The target is a bacterial recombinase zinc beta ribbon domain-containing protein: MKRKHQIRCPYCGAYATCRPASVVYGKSGTTKNSYLYICSRWPACDSYVGTHRKDRRPLGTPANKELRRKRILAHRSLDALQQNCHMKKWEAYIWLQAKLGLSEAETHIGMFSEYMCDRTIELCNQALETDHIRAA

The starting design is a 90-residue minibinder: NGEYGDLGKEDYEQYRKHQKTYKRLFKRIRKAIKNDDEKGALEVMLELGNYAGKILVEALILLTATKEEAEIFMRIFKKFKKENPEIFEQ

The predicted pose of the binder on its target:
């Protein structure tokens, strides 16, 4: 038995295990030494999640195509807010935590559901609209 | 990286250091805005400005959650900006 890879695919219940990212992207589309936690039923179940480079721990929960897209949009939305409002990254995360009513441990976009991603995107857009009015 | 979630080590250390103060002040100003408590909101805006300076002003703008709250916030923020112009010139 290899090391425990004890994260579950939330869509089908199978284990997601740490494998080279080339499994999903092919070698020409993959940075060397890139890893993902990929549902063992992949490609029939298309869920996966990235890893931390240093220790290969999962960056969050396995996500299908739509959730991956929304997590990217949520990250971009928060980054845009941070840049436009001249915030340090940690300040943006304190704000996000406060707006969503989350604990420190829960304030991880890689752990977000589609709903929480949508909430994040909406909140960032509303805040940018308010900041635009301030600057005007 | 890794054990710091979405943040790097330096950002996580700052997050942890300032988290309680910002959360307390954000909670207070959001409650004041929600209740149209102009005096309370102005007091928190001043306290946040003294604690964080320029970045606080931008953080205050980010607290609106609804159209109604945004209207209240903007009315009160306009008064704060008029009364404290030096905060916005730096």
């Amino acid at each position: 038995m290899k090391r425990k890879h004890q994260i579950r695919c939330p869509y089908c219940g199978a284990y997601a295990t740490c494998r080279p990212a080339s499994v999903v992207y092919g070698k020409s589309g993959t940075t060397k030494n890139s890893y993902l936690y990929i549902c063992s039923r992949w490609p029939a179940c298309d869920s996966y999640v990235g890893t931390h480079r240093k220790d290969r721990r999962p960056l969050g929960t396995p996500a299908n195509k739509e959730l991956r897209r929304k997590r990217i949009l949520a990250h971009r939305s928060l980054d845009a807010l941070q840049q436009n409002c001249h915030m340090k990254k940690w300040e943006a995360y304190i704000w996000l935590q406060a707006k969503l009513g989350l604990s420190e441990a829960e304030t991880h976009i890689g752990m977000f559901s589609e709903y929480m991603c949508d909430r994040t995107i909406e909140l960032c857009n509303q805040a940018l609209e308010t900041d635009h009015i301030r600057a005007a | 990286n890794g054990e710091y979630g979405d943040l790097g080590k330096e950002d996580y250390e700052q997050y942890r250091k300032h988290q309680k103060t910002y959360k307390r002040l954000f909670k207070r100003i959001r409650k004041a805005i929600k209740n149209d408590d102009e005096k309370g909101a102005l007091e928190v805006m001043l306290e946040l400005g003294n604690y964080a300076g320029k970045i606080l002003v931008e953080a205050l703008i980010l607290l609106t959650a609804t159209k109604e709250e945004a209207e209240i916030f903007m009315r009160i923020f306009k008064k704060f900006k008029k009364e404290n112009p030096e905060i916005f010139e730096q």

The site is mostly helical. The binder's first helix lies along target Trp90, Tyr93, Ile94, Gln97 and Ala98, the loop before it reaches target Lys89, and its third helix meets target Trp95, Lys99 and Arg134. Nothing here is measured: all structures and outcomes are computed predictions. Each design is built on and compared with the best design so far, and its swaps, always in the binder, carry forward only where stated.

What does p.Asp11Val + p.Lys23Asn do? In the first helix, Asp11 rests against target Trp90 and Lys23 grazes target Gln97. The pair is predicted to destabilize the complex greatly. No reliable binding arrangement emerges, and neither swap can be singled out as the cause.

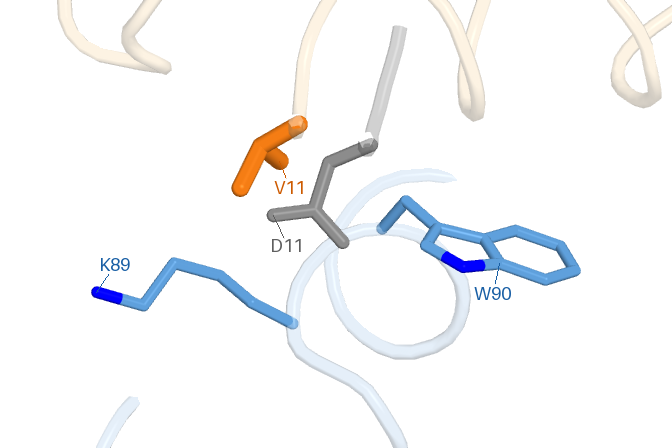
The p.Asp11Val swap beside target Lys89 and Trp90, with the old side chain gray, the new one orange and target residues blue. Each close-up shows one of several predicted models, with close polar atoms joined by dashes; the text counts only contacts that most of the models share.

How does p.Leu62Ile fare? Leu62, in the third helix, has no consistent target contact at this stage. Predicted affinity is about the same. Isoleucine meets target Ala127, but exchanging similar hydrophobic side chains seems to add little.

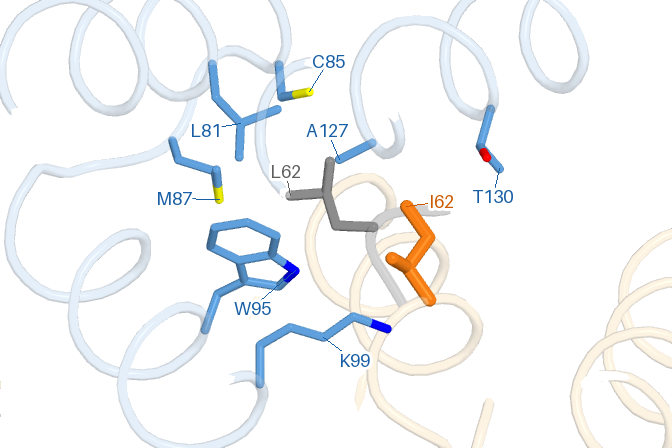
The p.Leu62Ile swap among target Leu81, Cys85, Trp95 and Ala127.

What happens with p.Phe26Met? The ring of Phe26, in the first helix, lies against target Ile94 and Ala98. Predicted affinity is lower. The binder's placement becomes uncertain, perhaps because flexible methionine covers this nonpolar patch less well than a broad, rigid ring.

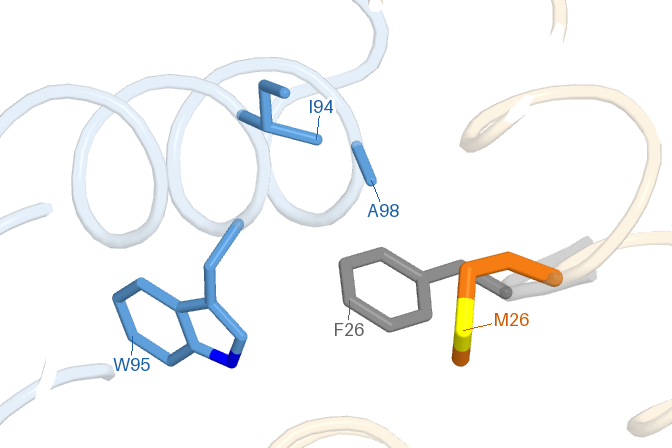
The p.Phe26Met swap near target Ile94, Trp95 and Ala98.

What comes of p.Gln14Tyr + p.Leu63Gln? Gln14, in the first helix, touches target Trp90; Leu63, in the third, leans on target Trp95 and hydrogen-bonds through its backbone to target Lys99. This design is far inferior by the score and cannot be placed reliably. Putting a polar amide against Trp95 may be costly, though the swaps are not separated.

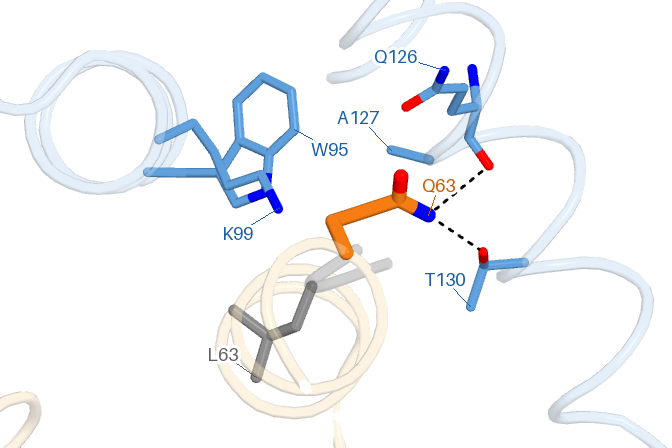
The p.Leu63Gln swap beside target Trp95 and Lys99.

What is the effect of p.Lys23Leu? Lys23 only brushes target Gln97. The swap is predicted to stabilize the complex and is carried forward. Leucine settles against target Ala98, while binder Gln19 gains packing against target Gln97. A nonpolar side chain probably suits this patch better than a charged one.

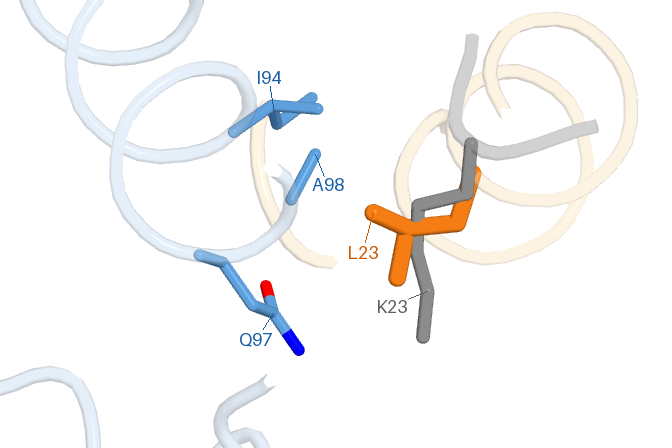
The p.Lys23Leu swap facing target Ile94, Gln97 and Ala98.

How does p.Gly5Leu + p.Tyr15Asp compare? Gly5, in the opening loop, skims target His52 and His108. Tyr15, in the first helix, contacts target Tyr93, Ile94 and Glu104 and hydrogen-bonds to target Gln97. The predicted effect is strongly negative, with no dependable docking. Losing the ring and placing an acid near Glu104 could explain this, but losing the flexible glycine may also matter.

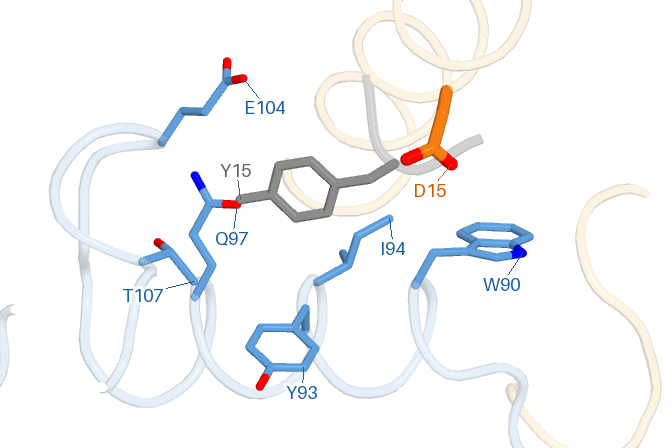
The p.Tyr15Asp variant laid onto the earlier design's pose, near target Tyr93, Ile94, Gln97 and Glu104.

What about p.Gly2Pro + p.Glu3Asp? In the opening loop, Gly2 has no lasting partner and Glu3 grazes target His52. The pair is superior by the score, and both swaps are kept. Pro2 finds no steady contact here, and Asp3 only brushes target Arg57 and His108. Binder Ile61 gains packing against target Thr130, while binder Glu58 loses its packing and salt bridge with target Arg134. These contacts do not clearly explain the gain.

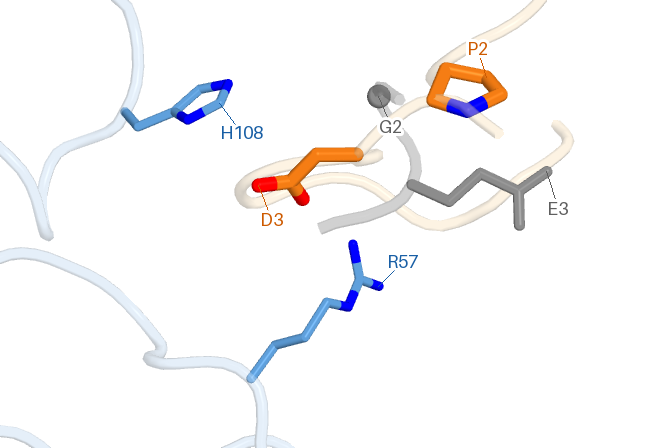
The p.Gly2Pro + p.Glu3Asp swaps near target Arg57 and His108.

What does p.Ala59Asn change? Ala59, in the third helix, makes no regular target contact. Predicted affinity is higher, making this the best design so far. Asparagine hydrogen-bonds to target Arg134 and the backbone of target Cys85, so its amide apparently reaches polar partners that a methyl group cannot use. Hydrogen bonds also appear between binder Arg30 and the target Ala98 backbone, and between the binder Glu58 backbone and target Arg134.

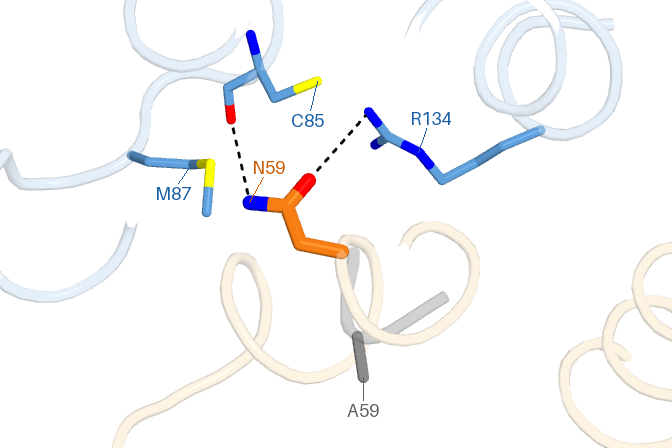
The p.Ala59Asn swap among target Cys85, Met87 and Arg134.

Does p.Ile61Ser make a difference? Ile61, in the third helix, rests on target Thr130 and Arg134. The predicted effect is neutral. Serine scarcely reaches either, and binder Leu63 loses its packing against target Trp95. A new contact between binder Ile55 and target His86 may compensate.

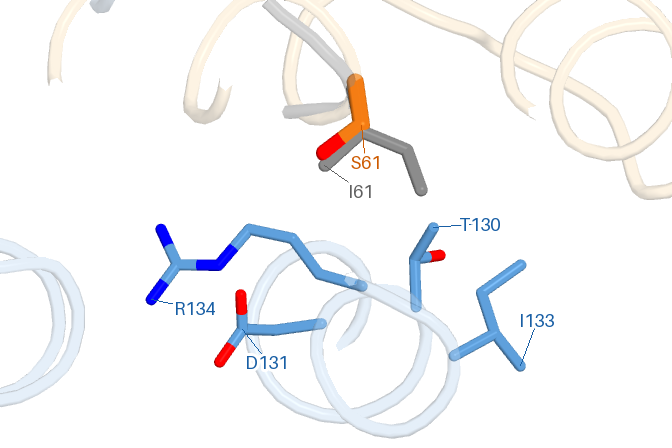
The p.Ile61Ser swap beside target Thr130 and Arg134.

Where does p.Met74Leu rank? Met74, in the fourth helix, lies against target Arg134. By the score, the design is level with the best so far. Leucine merely grazes target Ile133, suggesting that the methionine contact contributes little.

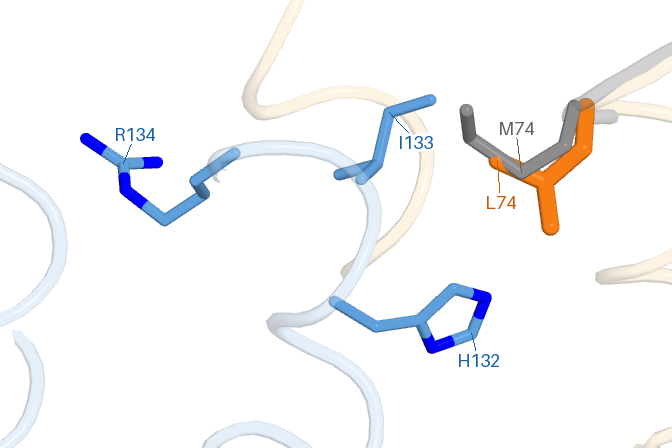
The p.Met74Leu swap near target Ile133 and Arg134.

What follows from p.Asn1Trp? At the binder's tip, Asn1 hydrogen-bonds to target Asp55 and, through its backbone, to target Arg57. The swap is predicted to be tolerated, without gain. Tryptophan loses both bonds and skims target His5 and Arg57; bonds at a chain end may be worth little.

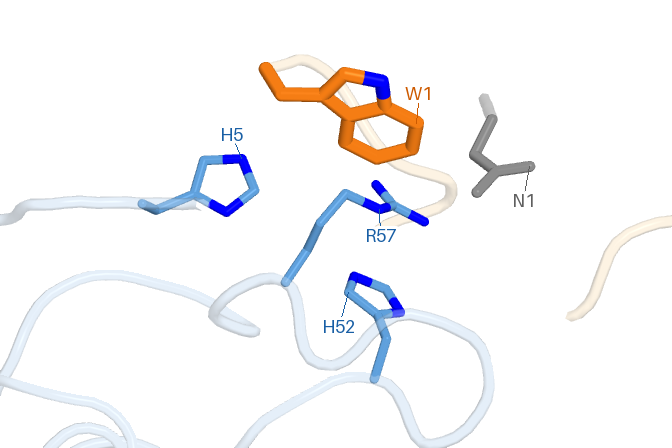
The p.Asn1Trp swap near target His5, His52 and Arg57, with the old binder laid onto the new pose.

And p.Pro2Ala + p.Tyr4Ala? In the best design so far, the Pro2 backbone hydrogen-bonds to target Arg57, while its loop neighbor Tyr4 has no regular partner. Predicted affinity hardly moves. The Ala2 backbone bonds to target His108 and Ala4 brushes target Thr107, so neither ring appears essential.

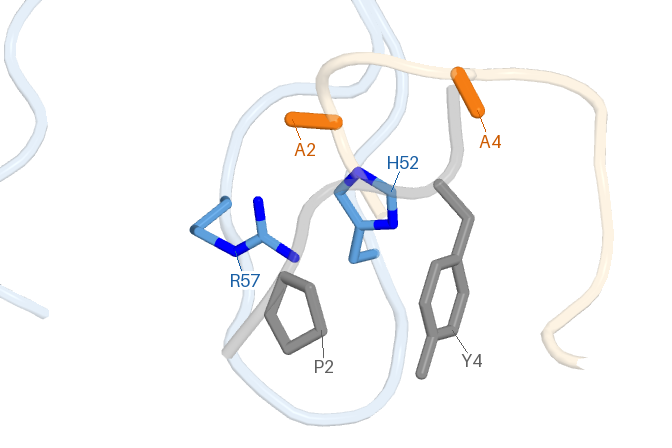
The p.Pro2Ala + p.Tyr4Ala swaps near target His52 and Arg57, with the old binder laid onto the new pose.

How does p.Gln14Glu + p.Glu83Gln turn out? Gln14 sits against target Trp90, and Glu83, in the fourth helix, has no persistent target contact. The predicted effect is negligible. Glu14 keeps the packing, plausibly through its similar shape, and Gln83 stays unengaged. Binder Glu58 and Asn59 lose their hydrogen bonds to target Arg134 at no evident cost.

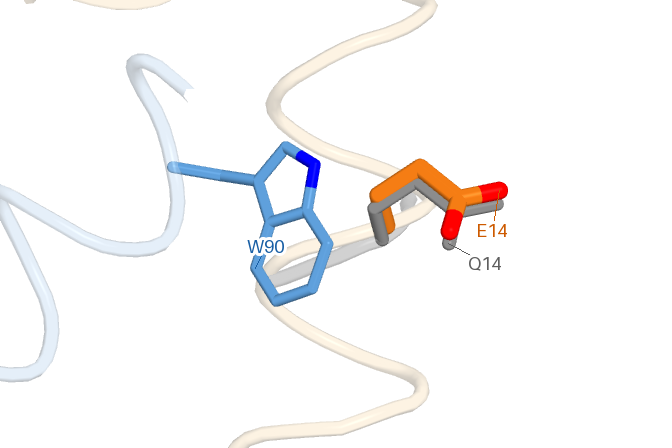
The p.Gln14Glu swap beside target Trp90.

What results from p.Tyr4Ala + p.Ala70Glu? Loop residue Tyr4 lacks a steady partner, and Ala70, in the fourth helix, lightly touches target Thr130 and Ile133. The design is about equal by the score. Ala4 stays unengaged, while Glu70 packs against and hydrogen-bonds to target Thr130. The cost of drawing a charge out of water may offset that bond.

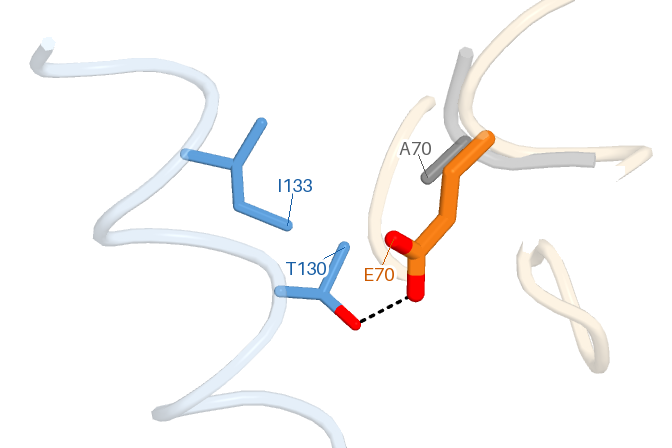
The p.Ala70Glu swap near target Thr130 and Ile133.

What does p.Gln14Phe do to the design? Gln14 again starts against target Trp90. Predicted affinity is essentially unchanged. Phenylalanine keeps that contact, while binder Glu58 and Asn59 lose their bonds to target Arg134. Since a ring fits here, p.Leu63Gln looks the likelier source of damage in its earlier pairing with p.Gln14Tyr.

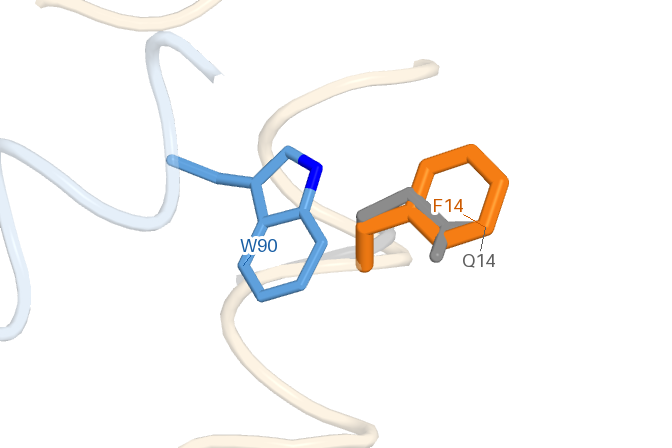
The p.Gln14Phe swap beside target Trp90.

How does p.Asp3Asn + p.Tyr15Asn fare? Asp3 skims target His52, Arg57 and His108, while Tyr15 engages target Tyr93, Ile94, Gln97 and Glu104. The pair is predicted to be damaging. Asn3 grazes target Arg57, and Asn15 retains only target Ile94. Among other shifts, binder Gln19 gains contact with target Ile94 but loses its hydrogen bond to target Glu104. The missing tyrosine ring is the likelier cause, although that swap is not isolated.

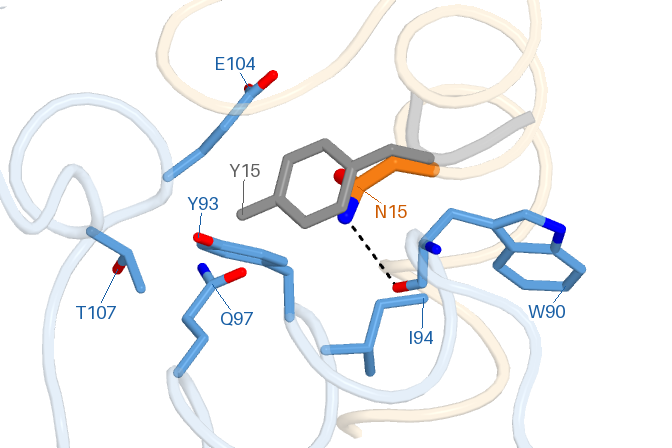
The p.Tyr15Asn swap among target Tyr93, Ile94, Gln97 and Glu104.

Does p.Gly8Ser matter? Gly8, in the opening loop, has no stable target contact. The swap is predicted to be neutral. Serine finds no partner either, and binder Gln19 loses its hydrogen bond to target Gln97 without apparent penalty.

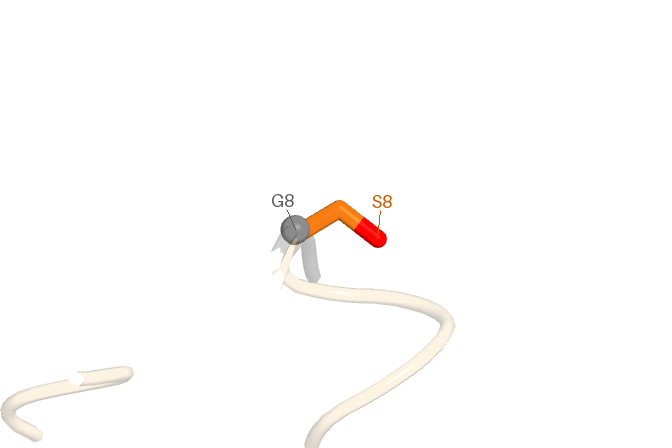
The p.Gly8Ser swap, with no target residue close enough to draw.

What happens with p.Gln19Met? In the first helix, Gln19 both packs against and hydrogen-bonds to target Gln97 and Glu104. Predicted affinity stays similar. Methionine touches both without the bonds, and binder Tyr15 loses its packing against target Tyr93. Filling this space may matter more than hydrogen bonding.

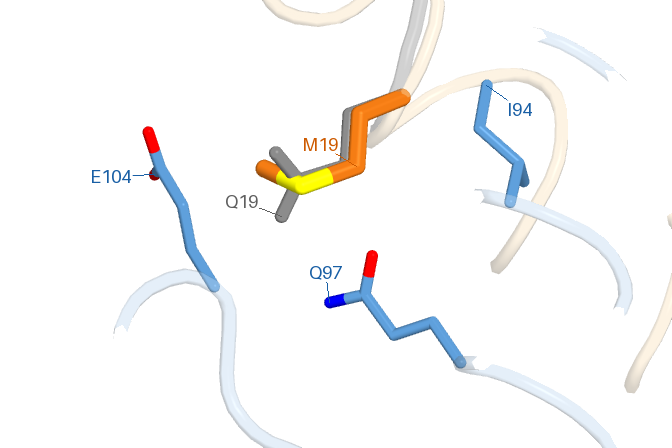
The p.Gln19Met swap near target Ile94, Gln97 and Glu104.

Which design is best overall? The one carrying p.Gly2Pro + p.Glu3Asp + p.Lys23Leu + p.Ala59Asn is far superior to the start by the score and has a confidently predicted interface.

Its sequence is: NPDYGDLGKEDYEQYRKHQKTYLRLFKRIRKAIKNDDEKGALEVMLELGNYAGKILVENLILLTATKEEAEIFMRIFKKFKKENPEIFEQ

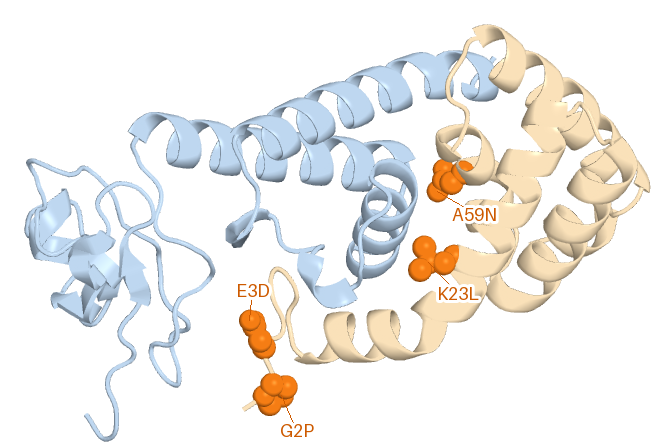
The whole final complex, with the target pale blue, the binder pale orange and side chains that differ from the start as orange spheres.

What does this target want from a binder? The predictions favor a first helix that covers the target from Trp90 to Ala98 with aromatic and nonpolar side chains: tyrosine at binder position 15, leucine at 23 and phenylalanine at 26. On the third helix, they favor asparagine at 59, within reach of the target Cys85 backbone, and probably a hydrophobic residue at 63 against target Trp95. Binder positions 14, 19, 61, 62 and 74 and several in the opening loop accept the alternatives tried in neutral designs, and an added contact alone does not ensure higher predicted affinity. The predictions argue against methionine at 26 and, with less certainty because the swaps come in pairs, against small polar residues at 15, glutamine at 63, and valine at 11 together with asparagine at 23.